# A nanobody against a mycobacterial TIGR04255 family protein

The site on this TIGR04255 family protein from Mycobacteriales posed a mixed chemical problem. Aromatic and aliphatic side chains from helices and strands lay beside several arginines and a loop bearing acidic residues. A binder had to cover the nonpolar surface while accommodating charged groups that are costly to remove from water.

Target sequence: MATAAHPFAFAEPDINVPLQSAPLVRAIAQIRFPHLTRFSTNEDAVATRIADALADQYPLMDVGQETTLIITPDGLSEDPTTTRLWRLSSGDRDWQITFCGTFLSVDTTHYVRLRDFAQRLVDAWKAVNEQVTVPYIDRLGVRYVNQLTRPDLLTRLPELLRTEVLGISVSQGEEFALLSNITEARYRLSDGASFMARWGMLPANTSIDNAVPAYDYPTWLLDMDSFREFTPGSQQGADIFEDVRALTLRAYQFFRWAVTEDFLVAFGGEL

Starting nanobody sequence: QVQLVESGGGLVQPGRSLRLSCAASGYTSGYFGTAWYRQAPGKQRELVASISIFGGIEYADSVKGRFTISRDNGKNTVYLQMNSLKPEDTAVYYCNVDGTDYWGQGTQVTVSS

A model of the two together, with the target as the first chain:
């Protein structure tokens, strides 16, 4: 069988291999858009109408904030700035919609079907657009976070990962332990899309951002962000559903390049 | 251009089994996911079982434990094993490439005594 020499270049048509116990811990789809006056001048009313439009699927709402502090060598130098976030959750909290004046995201810990995942973003985006007229999208992306949490698999990484992905993690010594090793790769693809992957060992109790769960033992991460950026006037008839599908296929190509057949079998795949 | 052909339908008594096949031919430009849908007379088409990119296998609640979706490695064929068939399973069954409008012509399954 021919094998890919690099990511995104599988030598044969790739067949999706379903995994009965997939290591996918979270999937996120996000649209970024420019800062809009209509949203900024009436945030609570706009957000309430968006939440009401989505309440059948996402009846739970939380309002949070992100605070930006400027820290200099002399200490705190400016008043903090705060960005409010509205978070809508499904009843079981497996699905969330998060939005503010510059982005909308859908995320889940129970990804099962691409069609459902993409449709949820489409539906949420429709709810936003009905309340504010968005002239263009800045960025559309999908992020798939895989995390190996079983200790027996962490001892088998040389069998589960392509050598290029394994990297320094093969190193071992009698008097040291590798606690963490994170590699980041960024790509520009020939169709204009972009791709970023982060992978490696995470120490116990590490939470590198909200999408990556912390565990009280070491884990191995493969975090893939597949996205496209837009310039004003460069998009015509954008199809968010198809874009999510295309971006997801890129992440799956990278995944299949990065892992071995032993990896797929370990997670319940049939070859 | 992708073509999908369903087969294996028929008339069976309640409690019996059938196995549907979905044979795909033609070029695909990416990863292949497949779903089985069914449509009973006067009803909307509904998902029965699916295999999706990054996803596992999903079944409709009404068929869990009775139906099994599977795939022949090295071939472009997806199967739906339908056990313990009930009259409510009577429908035209369609296969679909996940996330696309590529559909087969359908195969009739009739469960009646």
């Amino acid at each position: 069988m021919a094998t890919a020499a690099h990511p995104f270049a599988f030598a044969e048509p790739d067949i999706n291999v379903p995994l009965q116990s997939a290591p996918l811990v979270r999937a996120i789809a996000q649209i970024r858009f420019p800062h809009l006056t209509r949203f900024s001048t009436n945030e609570d009313a706009v957000a309430t109408r968006i939440a009401d439009a989505l309440a059948d699927q996402y009846p739970l709402m939380d309002v949070g904030q992100e605070t930006t502090l400027i820290i200099t060598p002399d200490g705190l130098s400016e008043d903090p700035t705060t960005t409010r976030l509205w978070r809508l959750s499904s009843g079981d909290r497996d699905w969330q919609i998060t939005f503010c004046g510059t982005f909308l995201s859908v995320d889940t810990t129970h990804y099962v079907r691409l069609r459902d995942f993409a449709q949820r973003l489409v539906d949420a985006w429709k709810a936003v657009n009905e309340q504010v007229t968005v002239p263009y999208i800045d960025r559309l992306g999908v992020r798939y976070v895989n995390q190996l949490t079983r200790p027996d698999l962490l001892t088998r990484l040389p069998e589960l990962l392509r050598t290029e992905v394994l990297g320094i993690s093969v190193s071992q010594g009698e008097e040291f332990a590798l606690l963490s090793n994170i590699t980041e790769a960024r790509y520009r693809l020939s169709d204009g899309a972009s791709f970023m992957a982060r992978w490696g060992m995470l120490p116990a109790n590490t939470s590198i951002d909200n999408a990556v769960p912390a565990y009280d033992y070491p884990t191995w991460l493969l975090d893939m962000d597949s996205f496209r950026e837009f310039t004003p006037g460069s998009q015509q008839g954008a199809d968010i559903f198809e874009d999510v599908r295309a971006l997801t296929l890129r992440a799956y190509q990278f995944f299949r390049w990065a892992v071995t057949e032993d990896f797929l079998v370990a997670f319940g795949g049939e070859l | 251009q992708v073509q999908l052909v369903e087969s294996g339908g028929g008339l069976v008594q309640p409690g019996r089994s059938l196995r549907l096949s979905c044979a795909a031919s033609g070029y695909t430009s990416g990863y292949f996911g497949t779903a089985w849908y069914r449509q009973a007379p006067g009803k909307q088409r509904e998902l029965v079982a699916s295999i999706s990119i990054f996803g596992g296998i999903e079944y409709a609640d009404s068929v869990k434990g009775r139906f099994t979706i599977s795939r022949d490695n090295g071939k472009n064929t997806v199967y739906l094993q339908m056990n313990s068939l009930k009259p409510e399973d009577t429908a035209v069954y369609y296969c679909n490439v996940d996330g696309t409008d590529y559909w087969g012509q359908g195969t009739q399954v009739t469960v009646s005594s």

All structures and outcomes here were predicted by computation rather than measured, so real binding may differ. Numbering is sequential along each chain and follows no antibody scheme. Every change was made in the nanobody, and each variant was built from the running best and compared with it.

## CDR1, CDR2 and the target's aromatic patch

The first variant changed Y to W at position 31 in CDR1 and I to N at position 53 in CDR2. Y31 had rested against target D14 and L249. I53 had contacted target T248 and Y252, with its backbone hydrogen-bonded to target Y111. The modelled interaction got weaker, and no reliable pose emerged. The bulkier ring or the polar amide may have fitted poorly, but their effects could not be separated.

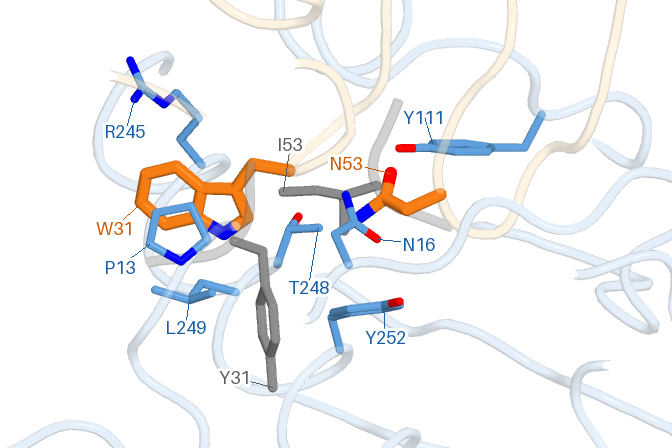
Y to W at position 31 and I to N at position 53, with old side chains gray, new ones orange and target residues, including Y111, L249 and Y252, blue. Here and below, any dashes link polar atoms that lie close in one sampled model; some don't hold up in repeat predictions, and the text doesn't count them.

The next variant paired Y to F at position 31, beside target D14 and L249, with G to N at position 99 in CDR3. G99 had only grazed target R115, F241 and R245. The modelled interface deteriorated, leaving the nanobody's placement uncertain. Losing the tyrosine hydroxyl could have mattered, as could adding a side chain where glycine had none.

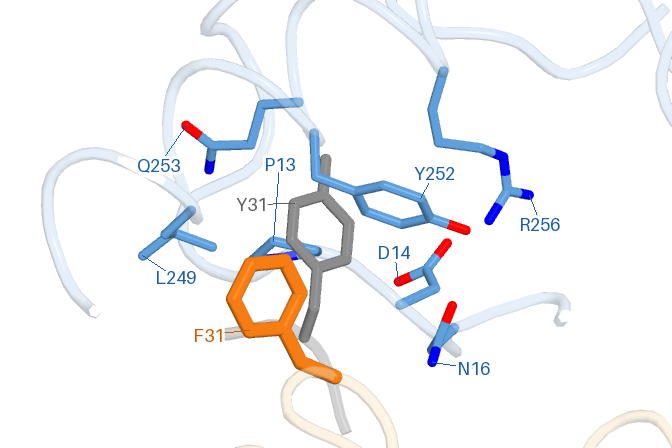
Y to F at position 31, near target P13, D14, N16 and L249.

Another variant combined Y to L at position 31 with F to D at position 54. While Y31 had met target D14 and L249, F54 had nestled among target Y111, Y144, M224, T248, A251, Y252 and F255. The modelled interaction became much weaker, with no dependable pose. Burying a carboxylate in such a nonpolar pocket was probably costly, although the leucine may also have contributed.

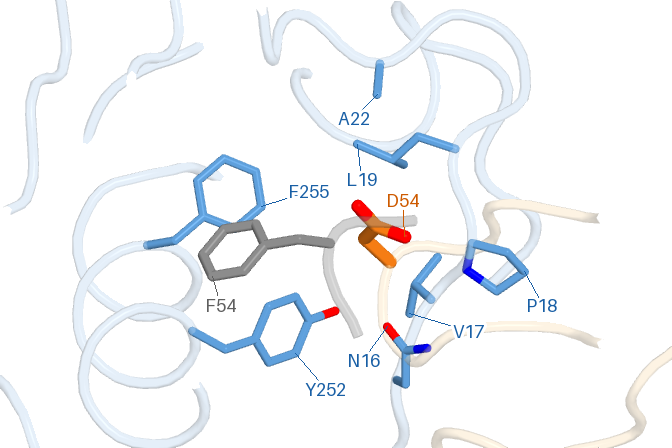
F to D at position 54, laid onto the earlier pose, with target P18, L19, Y252 and F255.

Within CDR2, S to Y at position 50 was tried with G to N at position 56. S50 had lain against target R113, and G56 had brushed target P18, L19 and V112. A large deterioration of the modelled interface followed, and the new contacts could not be established. Both changes enlarged small residues near the target, so crowding was a plausible cause.

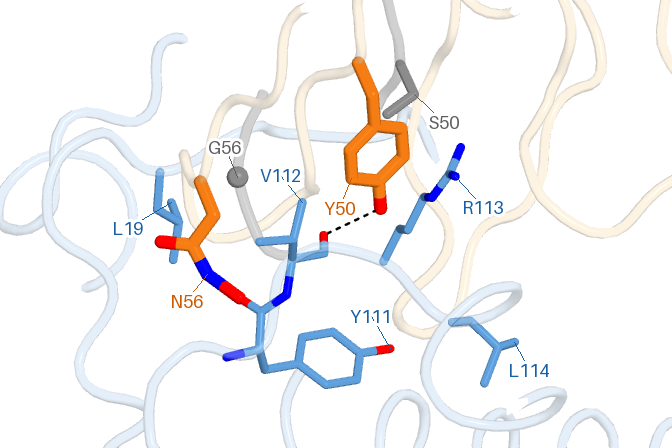
S to Y at position 50 and G to N at position 56, beside target L19, V112 and R113.

F to V at position 54 was then made alone, replacing the ring that had reached target Y144, M224, F255 and their neighbours. The modelled interaction got far weaker, and the nanobody had no well-defined position. Since valine is also nonpolar, hydrophobicity alone seemed insufficient. The pocket probably required the reach and flat face of the ring.

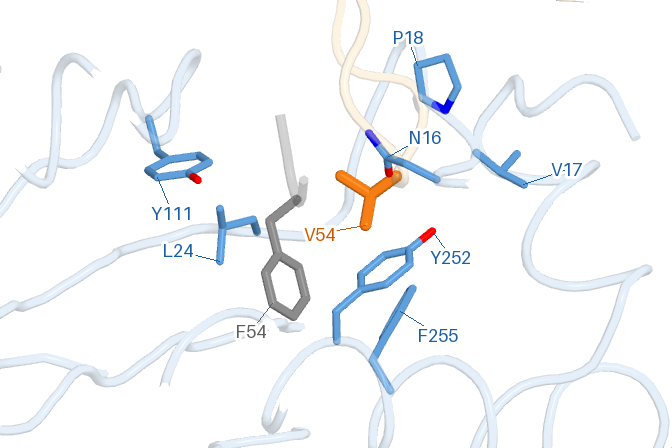
F to V at position 54, laid onto the earlier pose, with target L24, Y111, Y252 and F255.

Next came Y to G at position 31 together with T to V at position 34. Y31 had contacted target D14 and L249, whereas T34 had made no consistent contact. The modelled interface improved, and this variant became the running best, carrying both changes forward. G31 only skimmed target P13, N16 and L249, and V34 still had no regular partner on the target. Glycine may have let CDR1 settle more easily, or valine may have supported the loop from within, but neither was tested alone.

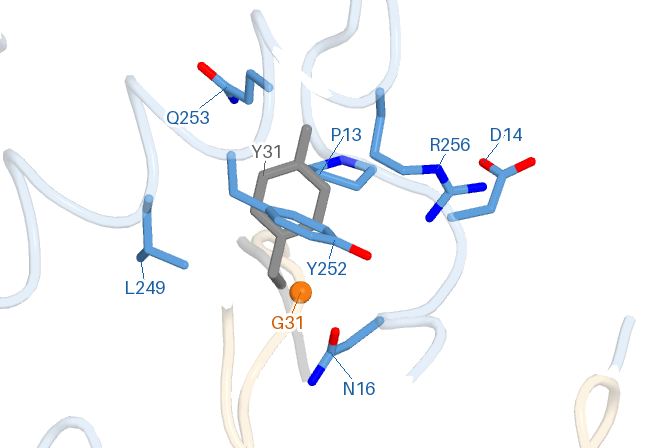
Y to G at position 31, near target P13, D14, N16 and L249.

## CDR1 and CDR2 between the target's loops and helices

On this new background, G to W at position 31 was combined with G to W at position 56. G31 had lightly touched target P13, N16 and L249, and G56 had just reached target P18 and L19. The modelled interface deteriorated sharply, with no trustworthy pose. Either tryptophan could have been too large, or could have prevented a backbone turn that glycine allowed.

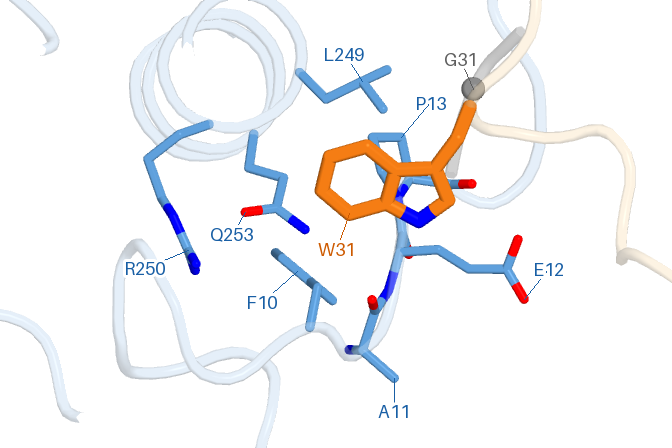
G to W at position 31, laid onto the earlier pose, with target E12, P13, L249 and Q253.

A single change, F to K at position 32, replaced a ring that had leaned on target R245. The result was a much weaker modelled interaction and an unresolved placement. An aromatic face can pair favourably with arginine, so lysine probably both removed useful packing and brought two positive charges together.

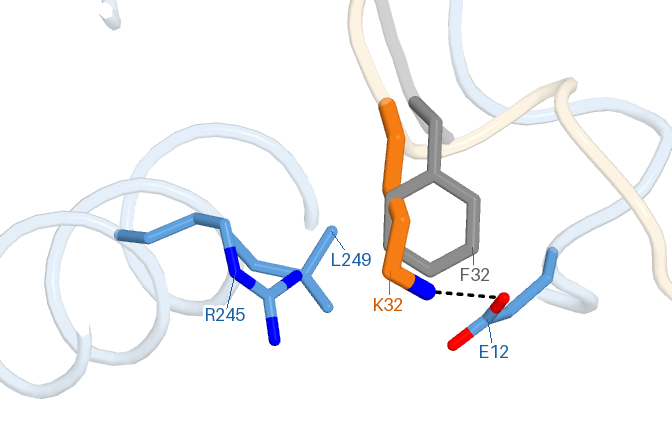
F to K at position 32, with target E12, R245 and L249.

The following variant changed G to E at position 30 and S to Y at position 52. G30 had made glancing contact with target E12 and P13. S52 had sat against target R113 and hydrogen-bonded to the backbone of target L114. The modelled interaction weakened greatly, and no pose was convincing. Tyrosine may have overfilled the serine's space, while glutamate may have been repelled by target E12.

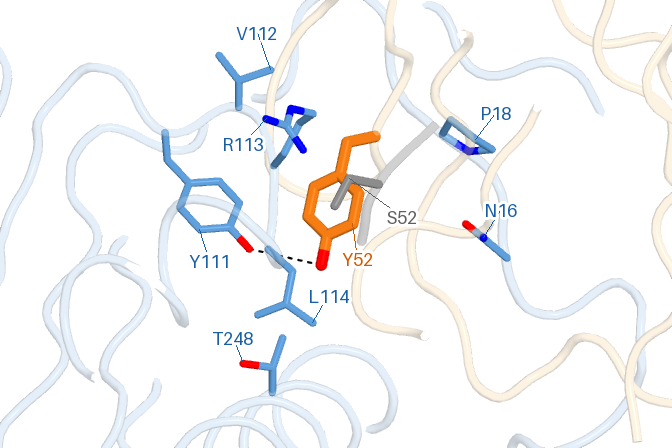
S to Y at position 52, beside target Y111, V112, R113 and L114.

G to S at position 30 altered only the glycine at the edge of target E12 and P13. The modelled interaction was essentially unchanged, so the running best kept its glycine. S30 made fuller contact with target P13, which suggested room for a small side chain but little benefit from one.

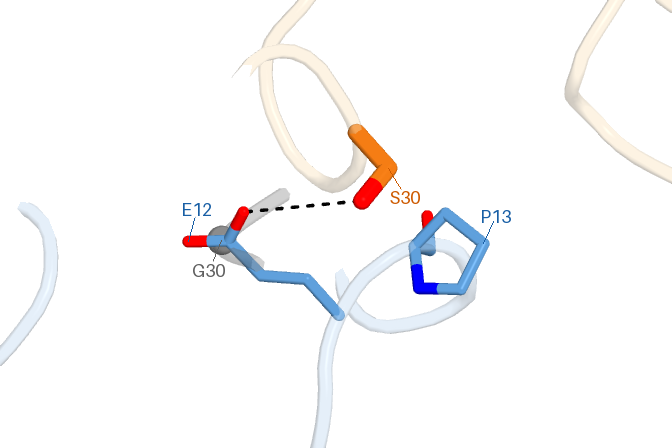
G to S at position 30, with the old binder laid onto the new pose near target E12 and P13.

G to H at position 31 was then paired with F to Y at position 54. G31 had grazed target P13, N16 and L249, and F54 had filled the space among target Y144, M224, T248, A251, Y252 and F255. The modelled interface deteriorated severely, and its geometry became uncertain. The added hydroxyl may have lacked room or a partner in the pocket, but histidine could equally have disturbed CDR1.

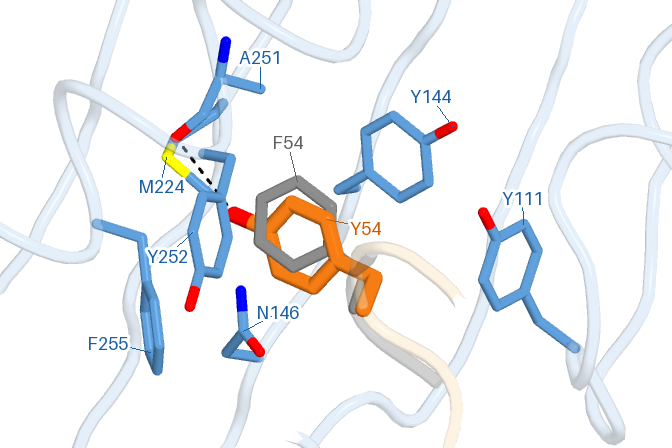
F to Y at position 54, among target Y111, Y144, N146, M224 and F255.

## CDR2 beside target V112 and R113

S to T at position 50 added a methyl group to a residue that had rested on target R113. The modelled interaction got weaker. T50 still met R113, but contacts shifted in CDR3. Nanobody D98 gained a salt bridge to target R115 while losing its hydrogen bond to that residue's backbone. Nanobody D101 lost its own salt bridge to R115, and nanobody T100 lost contact with target R245. The extra bulk may have unsettled this neighbouring polar network.

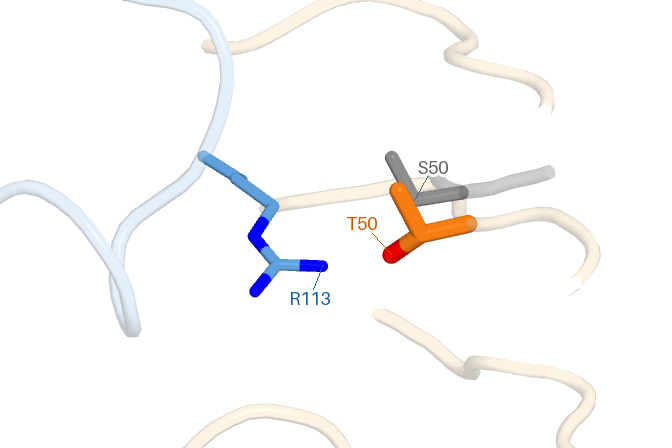
S to T at position 50, beside target R113.

Another variant joined S to T at position 52 with F to L at position 54. S52 had engaged target R113 and the backbone of target L114, while F54 had occupied the aromatic pocket. A much weaker modelled interaction resulted, without a reliable pose. Leucine may have filled the pocket poorly, as valine seemed to, though threonine's branch could also have interfered.

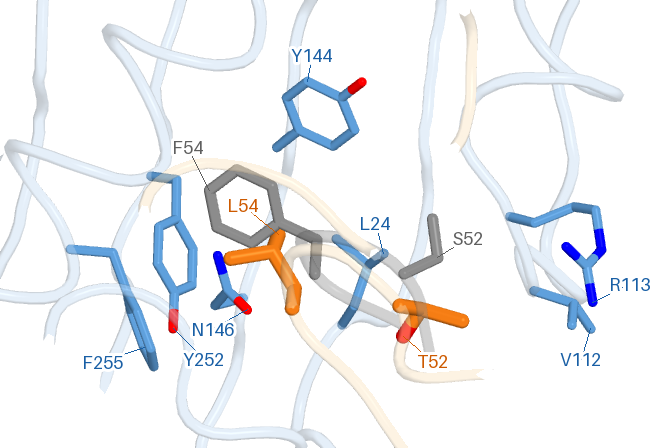
S to T at position 52 and F to L at position 54, with target R113, Y144, Y252 and F255.

E to N at position 58 replaced a glutamate that had contacted target V112 and formed a salt bridge with target R113. The modelled interaction became much stronger, and this variant was carried forward as the running best. N58 kept the V112 contact without the salt bridge. Target R113 now lay against nanobody A35 and hydrogen-bonded to nanobody Y37, while nanobody F32 reached target L114.

Some contacts were given up. Nanobody S52 lost its hydrogen bond to the backbone of target L114, and nanobody I53 lost both its backbone bond to target Y111 and its contact with target L249. The shorter, neutral residue may have released R113 to settle more favourably against the nanobody, outweighing these losses.

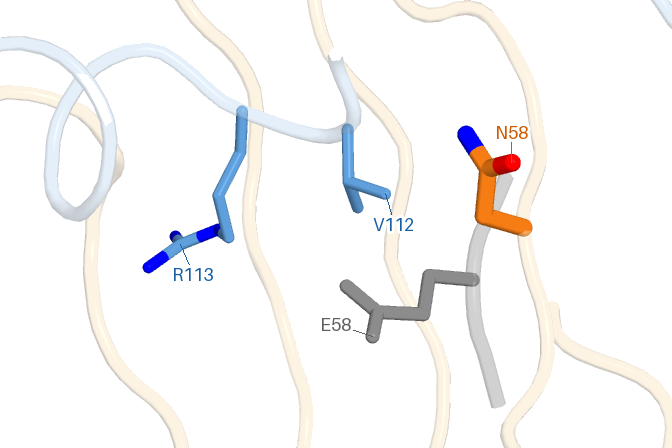
E to N at position 58, beside target V112 and R113.

## CDR1 beside target P13

T to Q at position 28 lengthened a side chain that had only brushed target P13. The modelled interface deteriorated. Q28 made similarly slight contact with P13, but neighbouring nanobody Y27 lost its hydrogen bond to target R245. The direct contacts did not explain the result, though threonine may have helped hold the loop in a shape that positioned Y27.

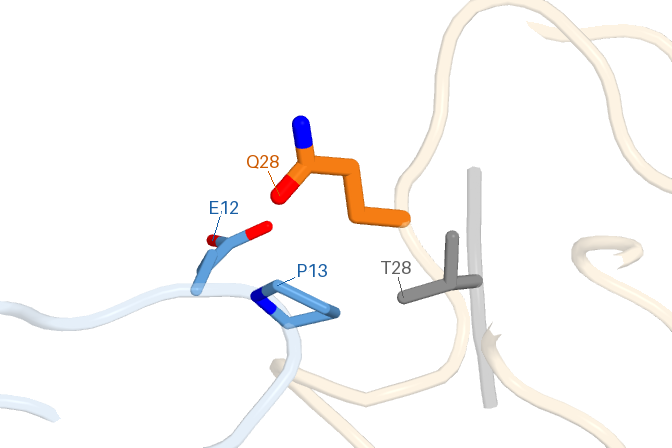
T to Q at position 28, near target E12 and P13.

## The interface as a whole

The best design overall carried Y to G at position 31, T to V at position 34 and E to N at position 58. Its modelled interaction was much stronger than that of the starting nanobody, and its interface was predicted with confidence.

Final nanobody sequence: QVQLVESGGGLVQPGRSLRLSCAASGYTSGGFGVAWYRQAPGKQRELVASISIFGGINYADSVKGRFTISRDNGKNTVYLQMNSLKPEDTAVYYCNVDGTDYWGQGTQVTVSS

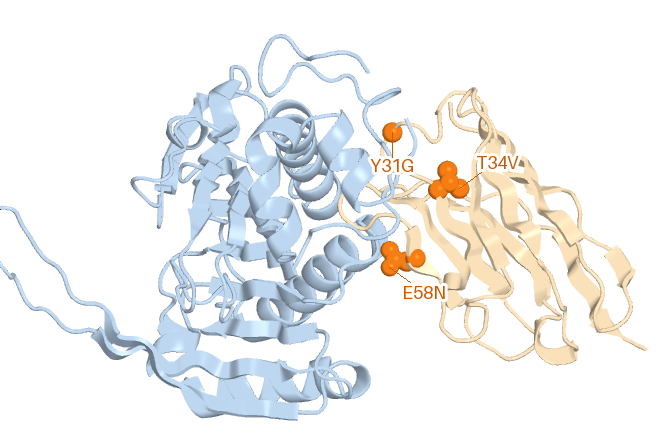
The whole final complex, with the target pale blue, the binder pale orange and side chains that differ from the start shown as orange spheres.

The predictions favoured a nonpolar core built on two nanobody phenylalanines. F54 occupied the pocket that included target L24, Y111, Y144, M224, Y252 and F255, and F32 lay against target L114, R245, T248 and L249. Nanobody I53 extended this packing along the helix, while I51 and I57 covered target P18.

Around that core, they favoured well-placed partners for the target's arginines. Nanobody D98 and D101 formed salt bridges with target R113 and R115, respectively. Nanobody Y37 and N96 hydrogen-bonded to R113, and nanobody Y27 to target E12 and R245. Placement seemed to count for more than total charge, since neutral asparagine at position 58 was strongly preferred to a salt-bridging glutamate.

Elsewhere in the nanobody, the predictions favoured small residues: threonine at 28, glycine or serine at 30, and serine at 50. Paired changes pointed less certainly to glycine at 31 with valine at 34, serine at 52 and glycine at 56. The changes to avoid, on this modelled evidence, were added bulk at these close approaches, a positive charge at position 32 and replacement of the phenylalanine at position 54.